A valine on a strand near the N terminus sits at the heart of this site on an OmpA family protein from Pseudoxanthomonas. In the starting model, a nanobody touched both its backbone and its side chain while also resting against the neighbouring helices.

Target sequence: MAAADVVDGRSARILFDSGSAVVPADTSARLSGVLGTLSADPGKRVRVSGFHDASGDAAANEALAKQRAEAIQQWLVVNGVAADRITLDKPAQTTGSGDADEARRVDVLVE

Starting nanobody: QVQLVESGGGVVQPGRSLRLSCAASGFIFDIIFSGWYRQAPGKQRELVARIFSVNGGTNYADSVKGRFTISRDNSKNTMYLQMNSLKPEDTAVYYCAALVVVDGFGFRMYWGQGTQVTVSS

In silico complex, binder last:
Amino acid sequence: MAAADVVDGRSARILFDSGSAVVPADTSARLSGVLGTLSADPGKRVRVSGFHDASGDAAANEALAKQRAEAIQQWLVVNGVAADRITLDKPAQTTGSGDADEARRVDVLVE
Amino acid sequence: QVQLVESGGGVVQPGRSLRLSCAASGFIFDIIFSGWYRQAPGKQRELVARIFSVNGGTNYADSVKGRFTISRDNSKNTMYLQMNSLKPEDTAVYYCAALVVVDGFGFRMYWGQGTQVTVSS
């Protein structure tokens, strides 16, 4: 059986556990397409944005969102993406959209 | 399209070694990276090792670093996973995979059919 999964190389969303900035186990699977694009096209760059859910203290949550983005940036560097190709982006609103599970995330977008 | 065929799985005692092979055929020139994934019963499929076509760069899961080595023989269109110091935790079905560019931001991940590795005393 030659199964083929469609993989998006433009963007990815990495979902985190409550109160955690530990890189999730499925990060390699979720970033496969982004790594593919960056490998195929040296001119592409990647934007990384961190988010938190609506619960808890606002200042602690903003720090958590930043820590999540930094963890994914470091993951990308360890996986061969030159640091100057990565932009950490602080969104105007760090509270993520959707329910709490979807809000606790890092968004990765290839530009 | 790309076709992937794994071989080399089996039953071995802890501490022993196995070498898995993955032969690729079809339109293989569009492969961006190839790798090995594994899935134990009741668990999600996880990356074990990956090798990029362009620069030969590799990535490994933390649980296998220092024990497993991915390599490629381009003359045979074959990828290998050398698995040393095997542990019961390495028991899983191992799948060969290849990420193939289709266009722009579009990719496809092709999968082999899997080969069982069982590490038990």

Every structure and outcome here was computed, with each verdict resting on a predicted interface and none on a laboratory measurement. Residues are numbered sequentially along each chain, without an antibody numbering scheme.

At the start, the binder's CDR3 loop and the framework just after it ran alongside the target strand. Binder Phe105, Phe107, Met109 and Trp111 made backbone hydrogen bonds with target Gly9, Val7, Asp5 and Ala3, respectively, while CDR1 and CDR2 met the helices.

## Positions 107 and 110

The first mutant changed binder phenylalanine 107 to serine and tyrosine 110 to phenylalanine, and was predicted to be strongly deleterious. Phe107 had lain against target Val7, Gly9, Gly33, Gly36 and Thr37, and Tyr110 against Ala4. The mutant could not be placed reliably on the target. Losing a ring over that glycine-rich surface was a plausible cause, though the replacements were not separated.

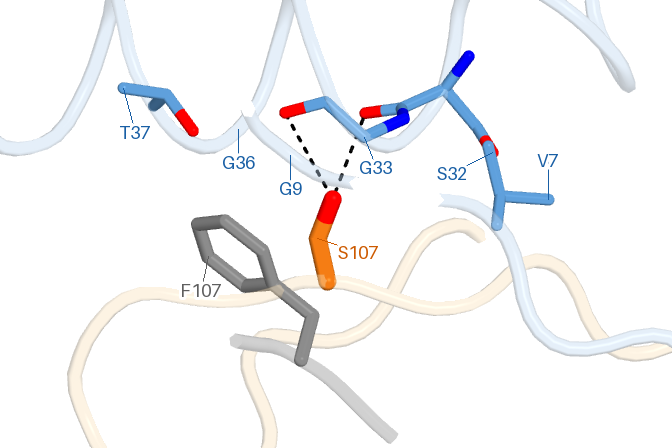
Binder phenylalanine 107 to serine, with the old side chain gray, the new one orange and target residues, including Val7, Gly33 and Gly36, blue. Throughout, dashed lines are the polar contacts of just the one model drawn; the description keeps to bonds found in a majority of the models.

## Lysine at 107

Changing phenylalanine 107 to lysine alone was expected to hurt badly. No dependable binding arrangement emerged. Glycines leave backbone exposed for a flat ring to cover, and a flexible, charged chain was probably a poor substitute.

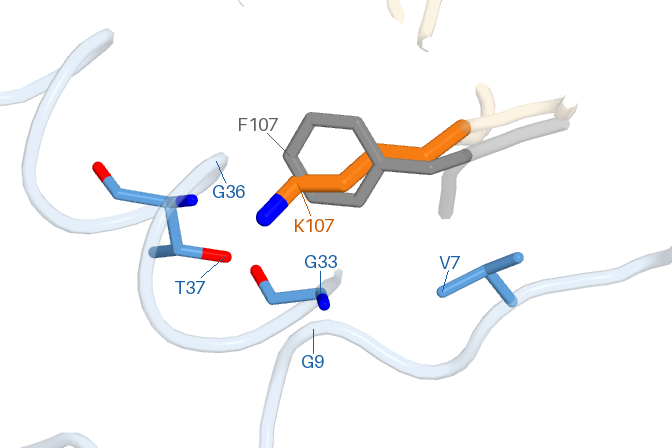
Phenylalanine 107 to lysine, overlaid on the earlier design's pose beside target Val7, Gly9, Gly33, Gly36 and Thr37.

## Asparagine at 110

Tyrosine 110 to asparagine, again in the starting CDR3, was predicted to be deleterious. The tyrosine had leaned on target Ala4, and without it the binder's placement became uncertain. A short amide may cover alanine's methyl group less well than a ring does.

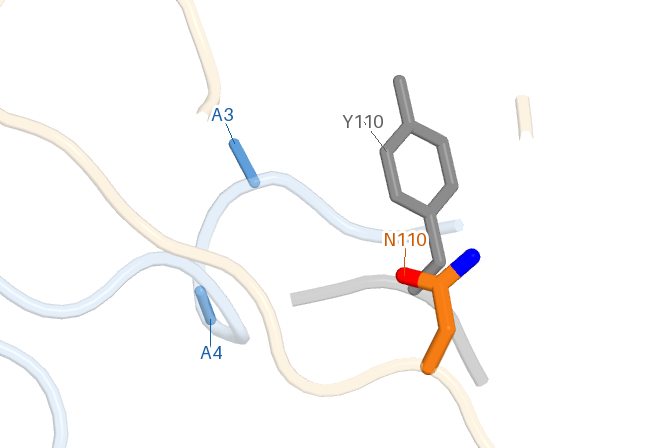
Tyrosine 110 to asparagine, near target Ala3 and Ala4.

## Valine at 59

In CDR2, asparagine 59 to valine was expected to help, and this mutant became the best design so far. Both side chains rested against target Asn79, so the contacts alone did not explain the gain. Valine may simply be easier to bury than an amide.

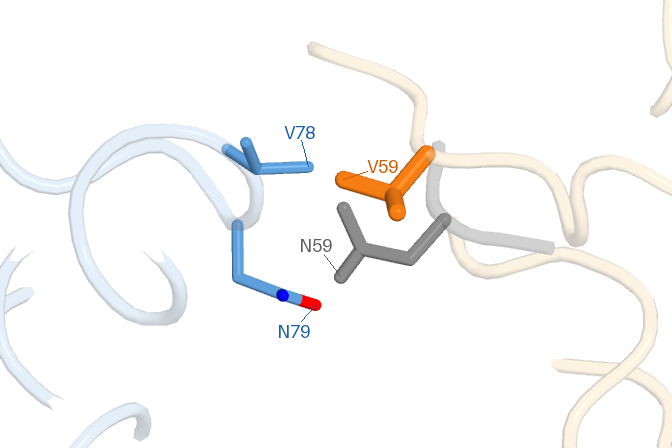
Asparagine 59 to valine, beside target Val78 and Asn79.

## Tryptophan at 52

With Val59 retained, phenylalanine 52 to tryptophan was predicted to be highly deleterious. This CDR2 residue kept its contact with target Ser39 and also reached Leu35. Nothing in those contacts accounted for the drop, although the larger ring may have fitted awkwardly against the helix.

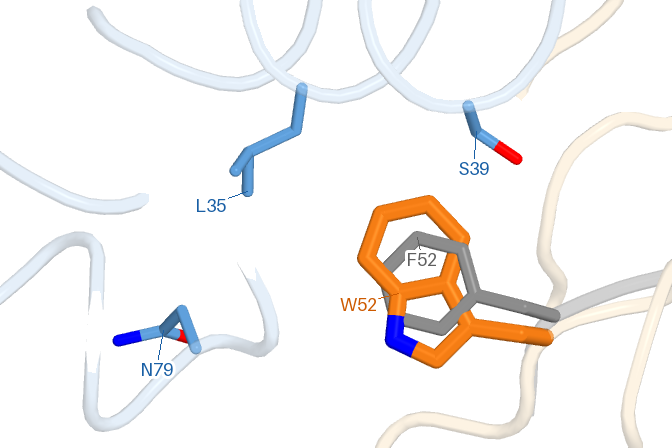
Phenylalanine 52 to tryptophan, with target Leu35, Ser39 and Asn79.

## Positions 106 and 108

Glycine 106 to leucine and arginine 108 to leucine, both in CDR3, were together predicted to be beneficial and were carried forward. Gly106 had only grazed target Val7, and Leu106 brushed Val6 and Val7. Position 108 moved from target Ala4 to Val6, while binder Phe107 lost touch with Gly33. Leucine against valine is a natural hydrophobic pairing, but neither replacement could be credited alone.

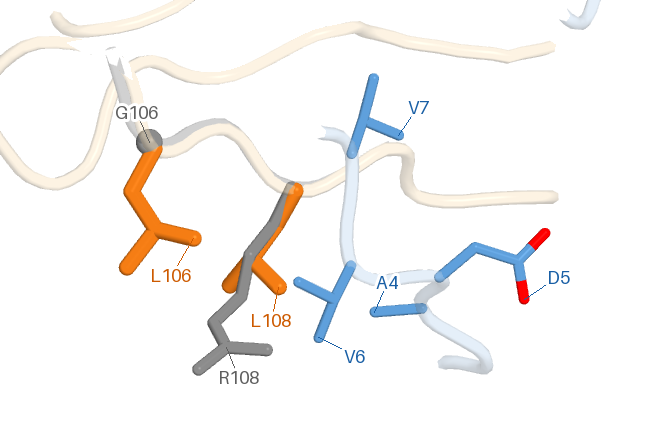
Arginine 108 to leucine and glycine 106 to leucine, along target Ala4, Asp5, Val6 and Val7.

## Tryptophan at 52 in a new background

Phenylalanine 52 to tryptophan, now alongside the new leucines, was expected to hurt. The ring again added target Leu35 to its Ser39 contact, but binder Ile32 came away from target Gly36. This suggested that the extra bulk disturbed the seating of nearby CDR1.

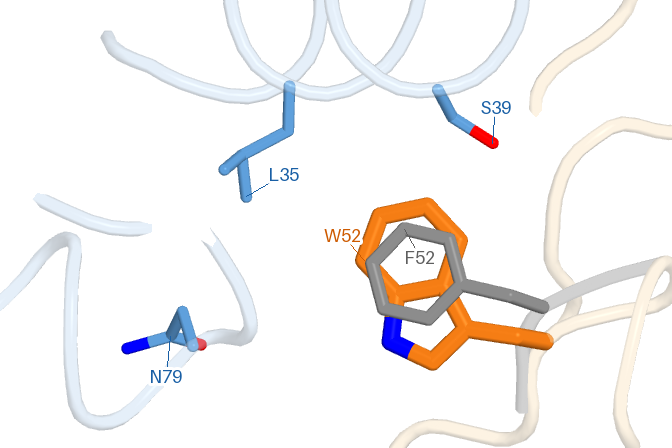
Phenylalanine 52 to tryptophan, beside target Leu35, Ser39 and Asn79.

## Threonine at 99

Leucine 99 to threonine, near the base of CDR3, was predicted to be severely deleterious. Leu99 had nestled against target Val7, and the mutant had no trustworthy docked position. Threonine is shorter and more polar, and likely could not maintain that hydrophobic contact.

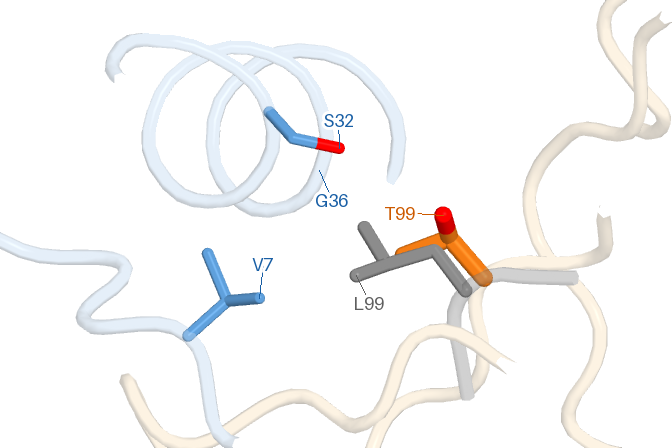
Leucine 99 to threonine, with target Val7, Ser32 and Gly36.

## Positions 50 and 109

Combining arginine 50 to tyrosine in CDR2 with methionine 109 to arginine in CDR3 was expected to hurt greatly. Arg50 had hydrogen-bonded to target Ser28 and Asn79, whereas Tyr50 lay against Leu35. Arg109 kept the backbone bond to target Asp5, added a salt bridge to it, and pressed against both Asp5 and Val7.

Elsewhere, binder Leu47 and Phe52 gained contacts with target Ala29 and Leu35, and binder Phe107 stopped packing against Val7. The lost Arg50 hydrogen bonds may have outweighed the additions, but either replacement could have been responsible.

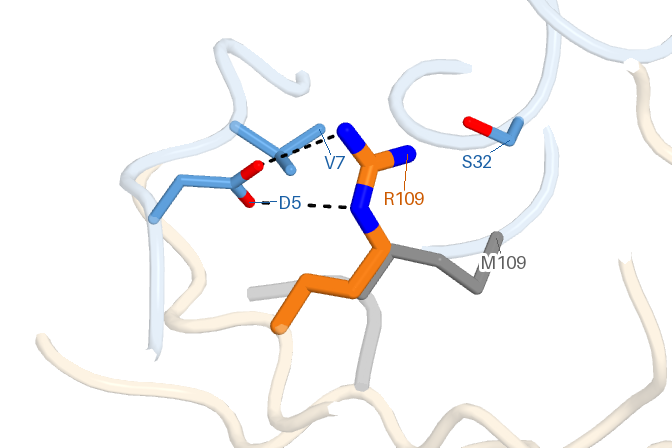
Methionine 109 to arginine, near target Asp5, Val7 and Ser32.

## Isoleucine at 109

On its own, methionine 109 to isoleucine was predicted to be deleterious. The backbone bond to target Asp5 survived and Ile109 reached Val7, but binder Leu99 shifted from Val7 to target Ser32. Although binder Phe107 regained Gly33, the branched side chain seemed to have displaced a more useful contact.

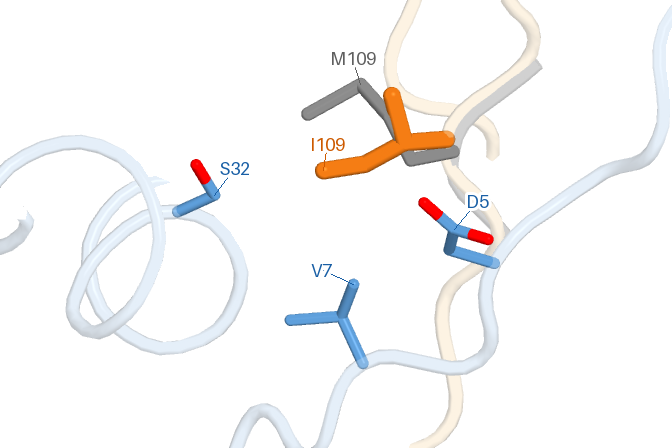
Methionine 109 to isoleucine, with target Asp5, Val7 and Ser32.

## Glutamine at 59

Valine 59 to glutamine was expected to hurt considerably. Gln59 still touched target Asn79 and added a hydrogen bond to its backbone, but binder Arg50 lost its bond to target Ser28. With valine favored over both asparagine and glutamine, this spot appeared to suit a compact, nonpolar group.

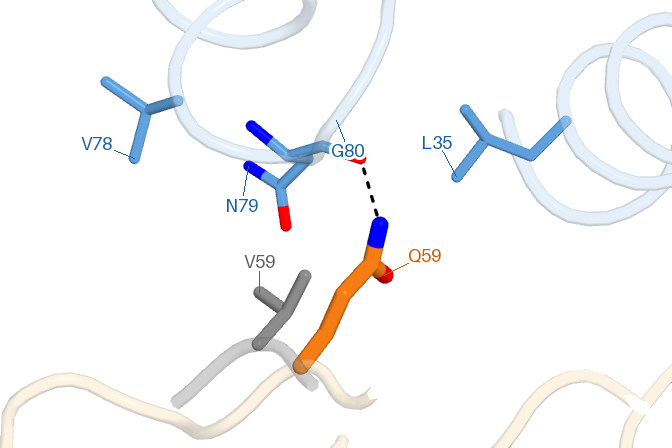
Valine 59 to glutamine, among target Leu35, Val78, Asn79 and Gly80.

## Glycine at 99

Leucine 99 to glycine was predicted to be strongly deleterious. The side chain that had met target Val7 was gone, and the complex could no longer be modelled with confidence. Glycine may also have loosened the loop, but lost hydrophobic reach would explain both this result and the threonine one.

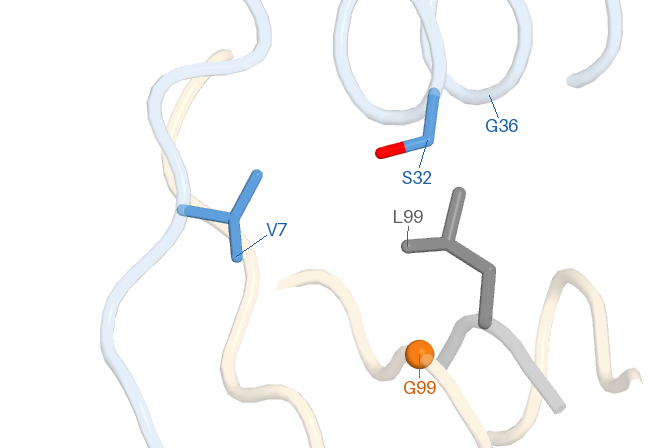
Leucine 99 to glycine, near target Val7, Ser32 and Gly36.

## Glutamate at 104

Changing glycine 104 to glutamate in CDR3 was predicted to be beneficial, and the replacement joined the best design so far. The glycine had made no lasting contact, whereas Glu104 formed a salt bridge with target Lys44. That attraction presumably outweighed repulsion from nearby target Asp41. Binder Phe107 also regained Gly33 while giving up its packing against Val7.

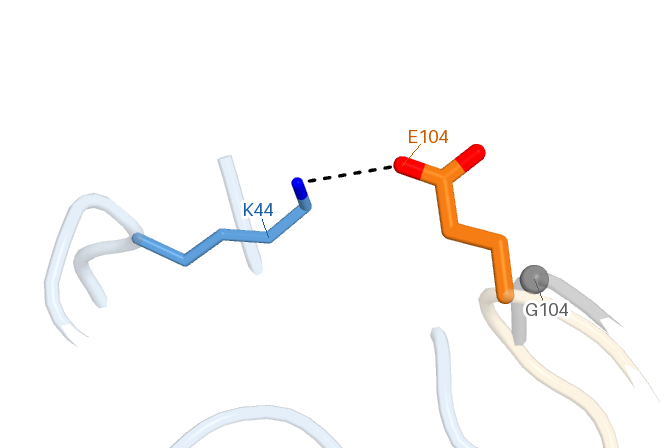
Glycine 104 to glutamate, beside target Lys44.

## Positions 107 and 109

Phenylalanine 107 to tyrosine, paired with methionine 109 to leucine, was expected to hurt. Tyr107 kept the ring's contacts and added hydrogen bonding to target Thr37, while Leu109 held the backbone bond to Asp5. Binder Tyr37 and Gln44 also picked up target Ser28 and Ala25.

However, binder Leu99 slid from Val7 to Ser32, just as it had with Ile109. That echo hinted at position 109 as the cause, without clearing the tyrosine.

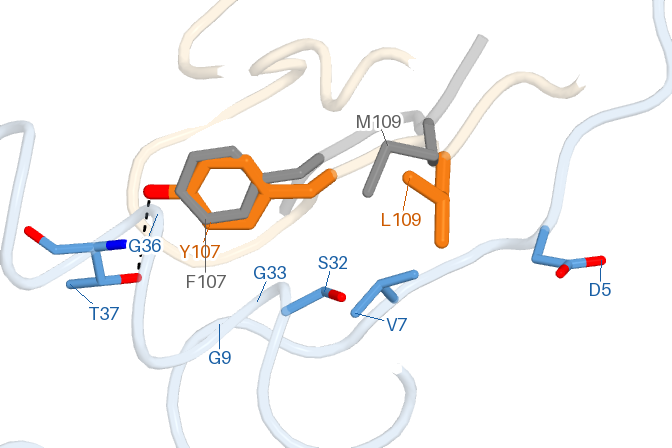
Phenylalanine 107 to tyrosine and methionine 109 to leucine, with target residues including Asp5, Val7, Ser32 and Thr37.

## Serine at 105

Phenylalanine 105 to serine in CDR3 was predicted to be deleterious. Serine preserved the backbone bond to target Gly9 and the contacts with Gly9 and Arg10, but no longer reached Thr37, Lys44 or Val110. The ring's value probably lay in spanning that wider patch.

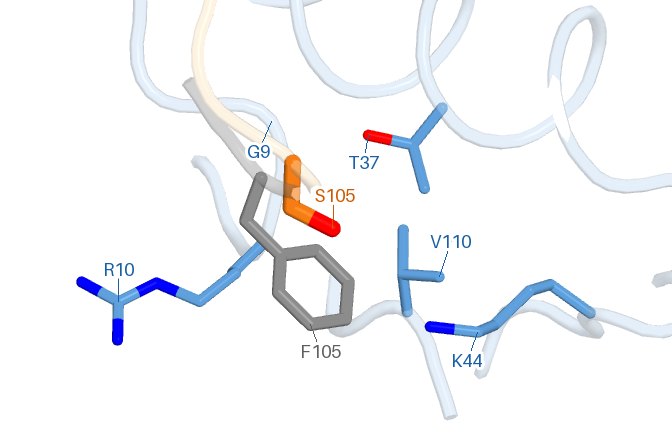
Phenylalanine 105 to serine, among target Gly9, Arg10, Thr37, Lys44 and Val110.

## Proline at 33

In CDR1, phenylalanine 33 to proline was expected to hurt badly. The ring had covered target Ser32 and Leu35, whereas proline met Gly36 and Ser39. Binder Ile32 lost Gly36, Phe52 moved from target Ser39 to Asn79 and Gly80, and Val59 gained target Val78. Removing the ring and constraining the backbone apparently reseated both CDR1 and CDR2.

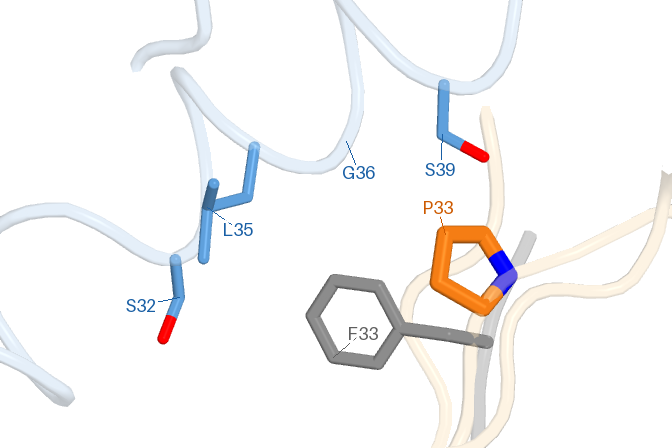
Phenylalanine 33 to proline, against target Ser32, Leu35, Gly36 and Ser39.

## The resulting design

The best design overall combined asparagine 59 to valine, glycine 104 to glutamate, glycine 106 to leucine and arginine 108 to leucine. Its interface was modelled confidently and predicted to be far better than the starting one.

Final nanobody: QVQLVESGGGVVQPGRSLRLSCAASGFIFDIIFSGWYRQAPGKQRELVARIFSVNGGTVYADSVKGRFTISRDNSKNTMYLQMNSLKPEDTAVYYCAALVVVDEFLFLMYWGQGTQVTVSS

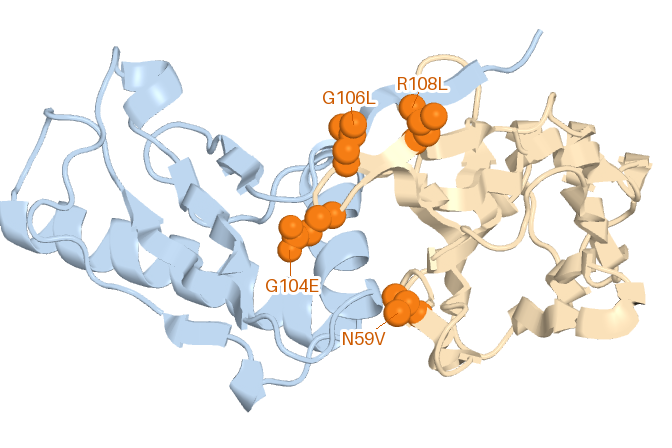
The whole final complex, with the target pale blue, the binder pale orange and side chains that differ from the start as orange spheres.

## What this target wants

The predictions favored a binder whose backbone paired with the target from Ala3 to Gly9, supported by large, mostly nonpolar side chains. These were Phe107 over the glycine-rich surface, Phe105 reaching Val110, Leu99 on Val7 and Tyr110 on Ala4, with unbranched methionine at 109. Leucines at 106 and 108 were favored as a pair, as was glutamate at 104 opposite target Lys44. Against the helices, the preferred binder residues were Phe33, Phe52 and compact Val59, with Arg50 supplying hydrogen bonds.

The predictions disfavored small or polar substitutes for the hydrophobic anchors, proline at 33 and tryptophan at 52. They also argued against adding a hydrogen bond or salt bridge at the expense of established contacts, particularly those of binder Arg50 and Leu99.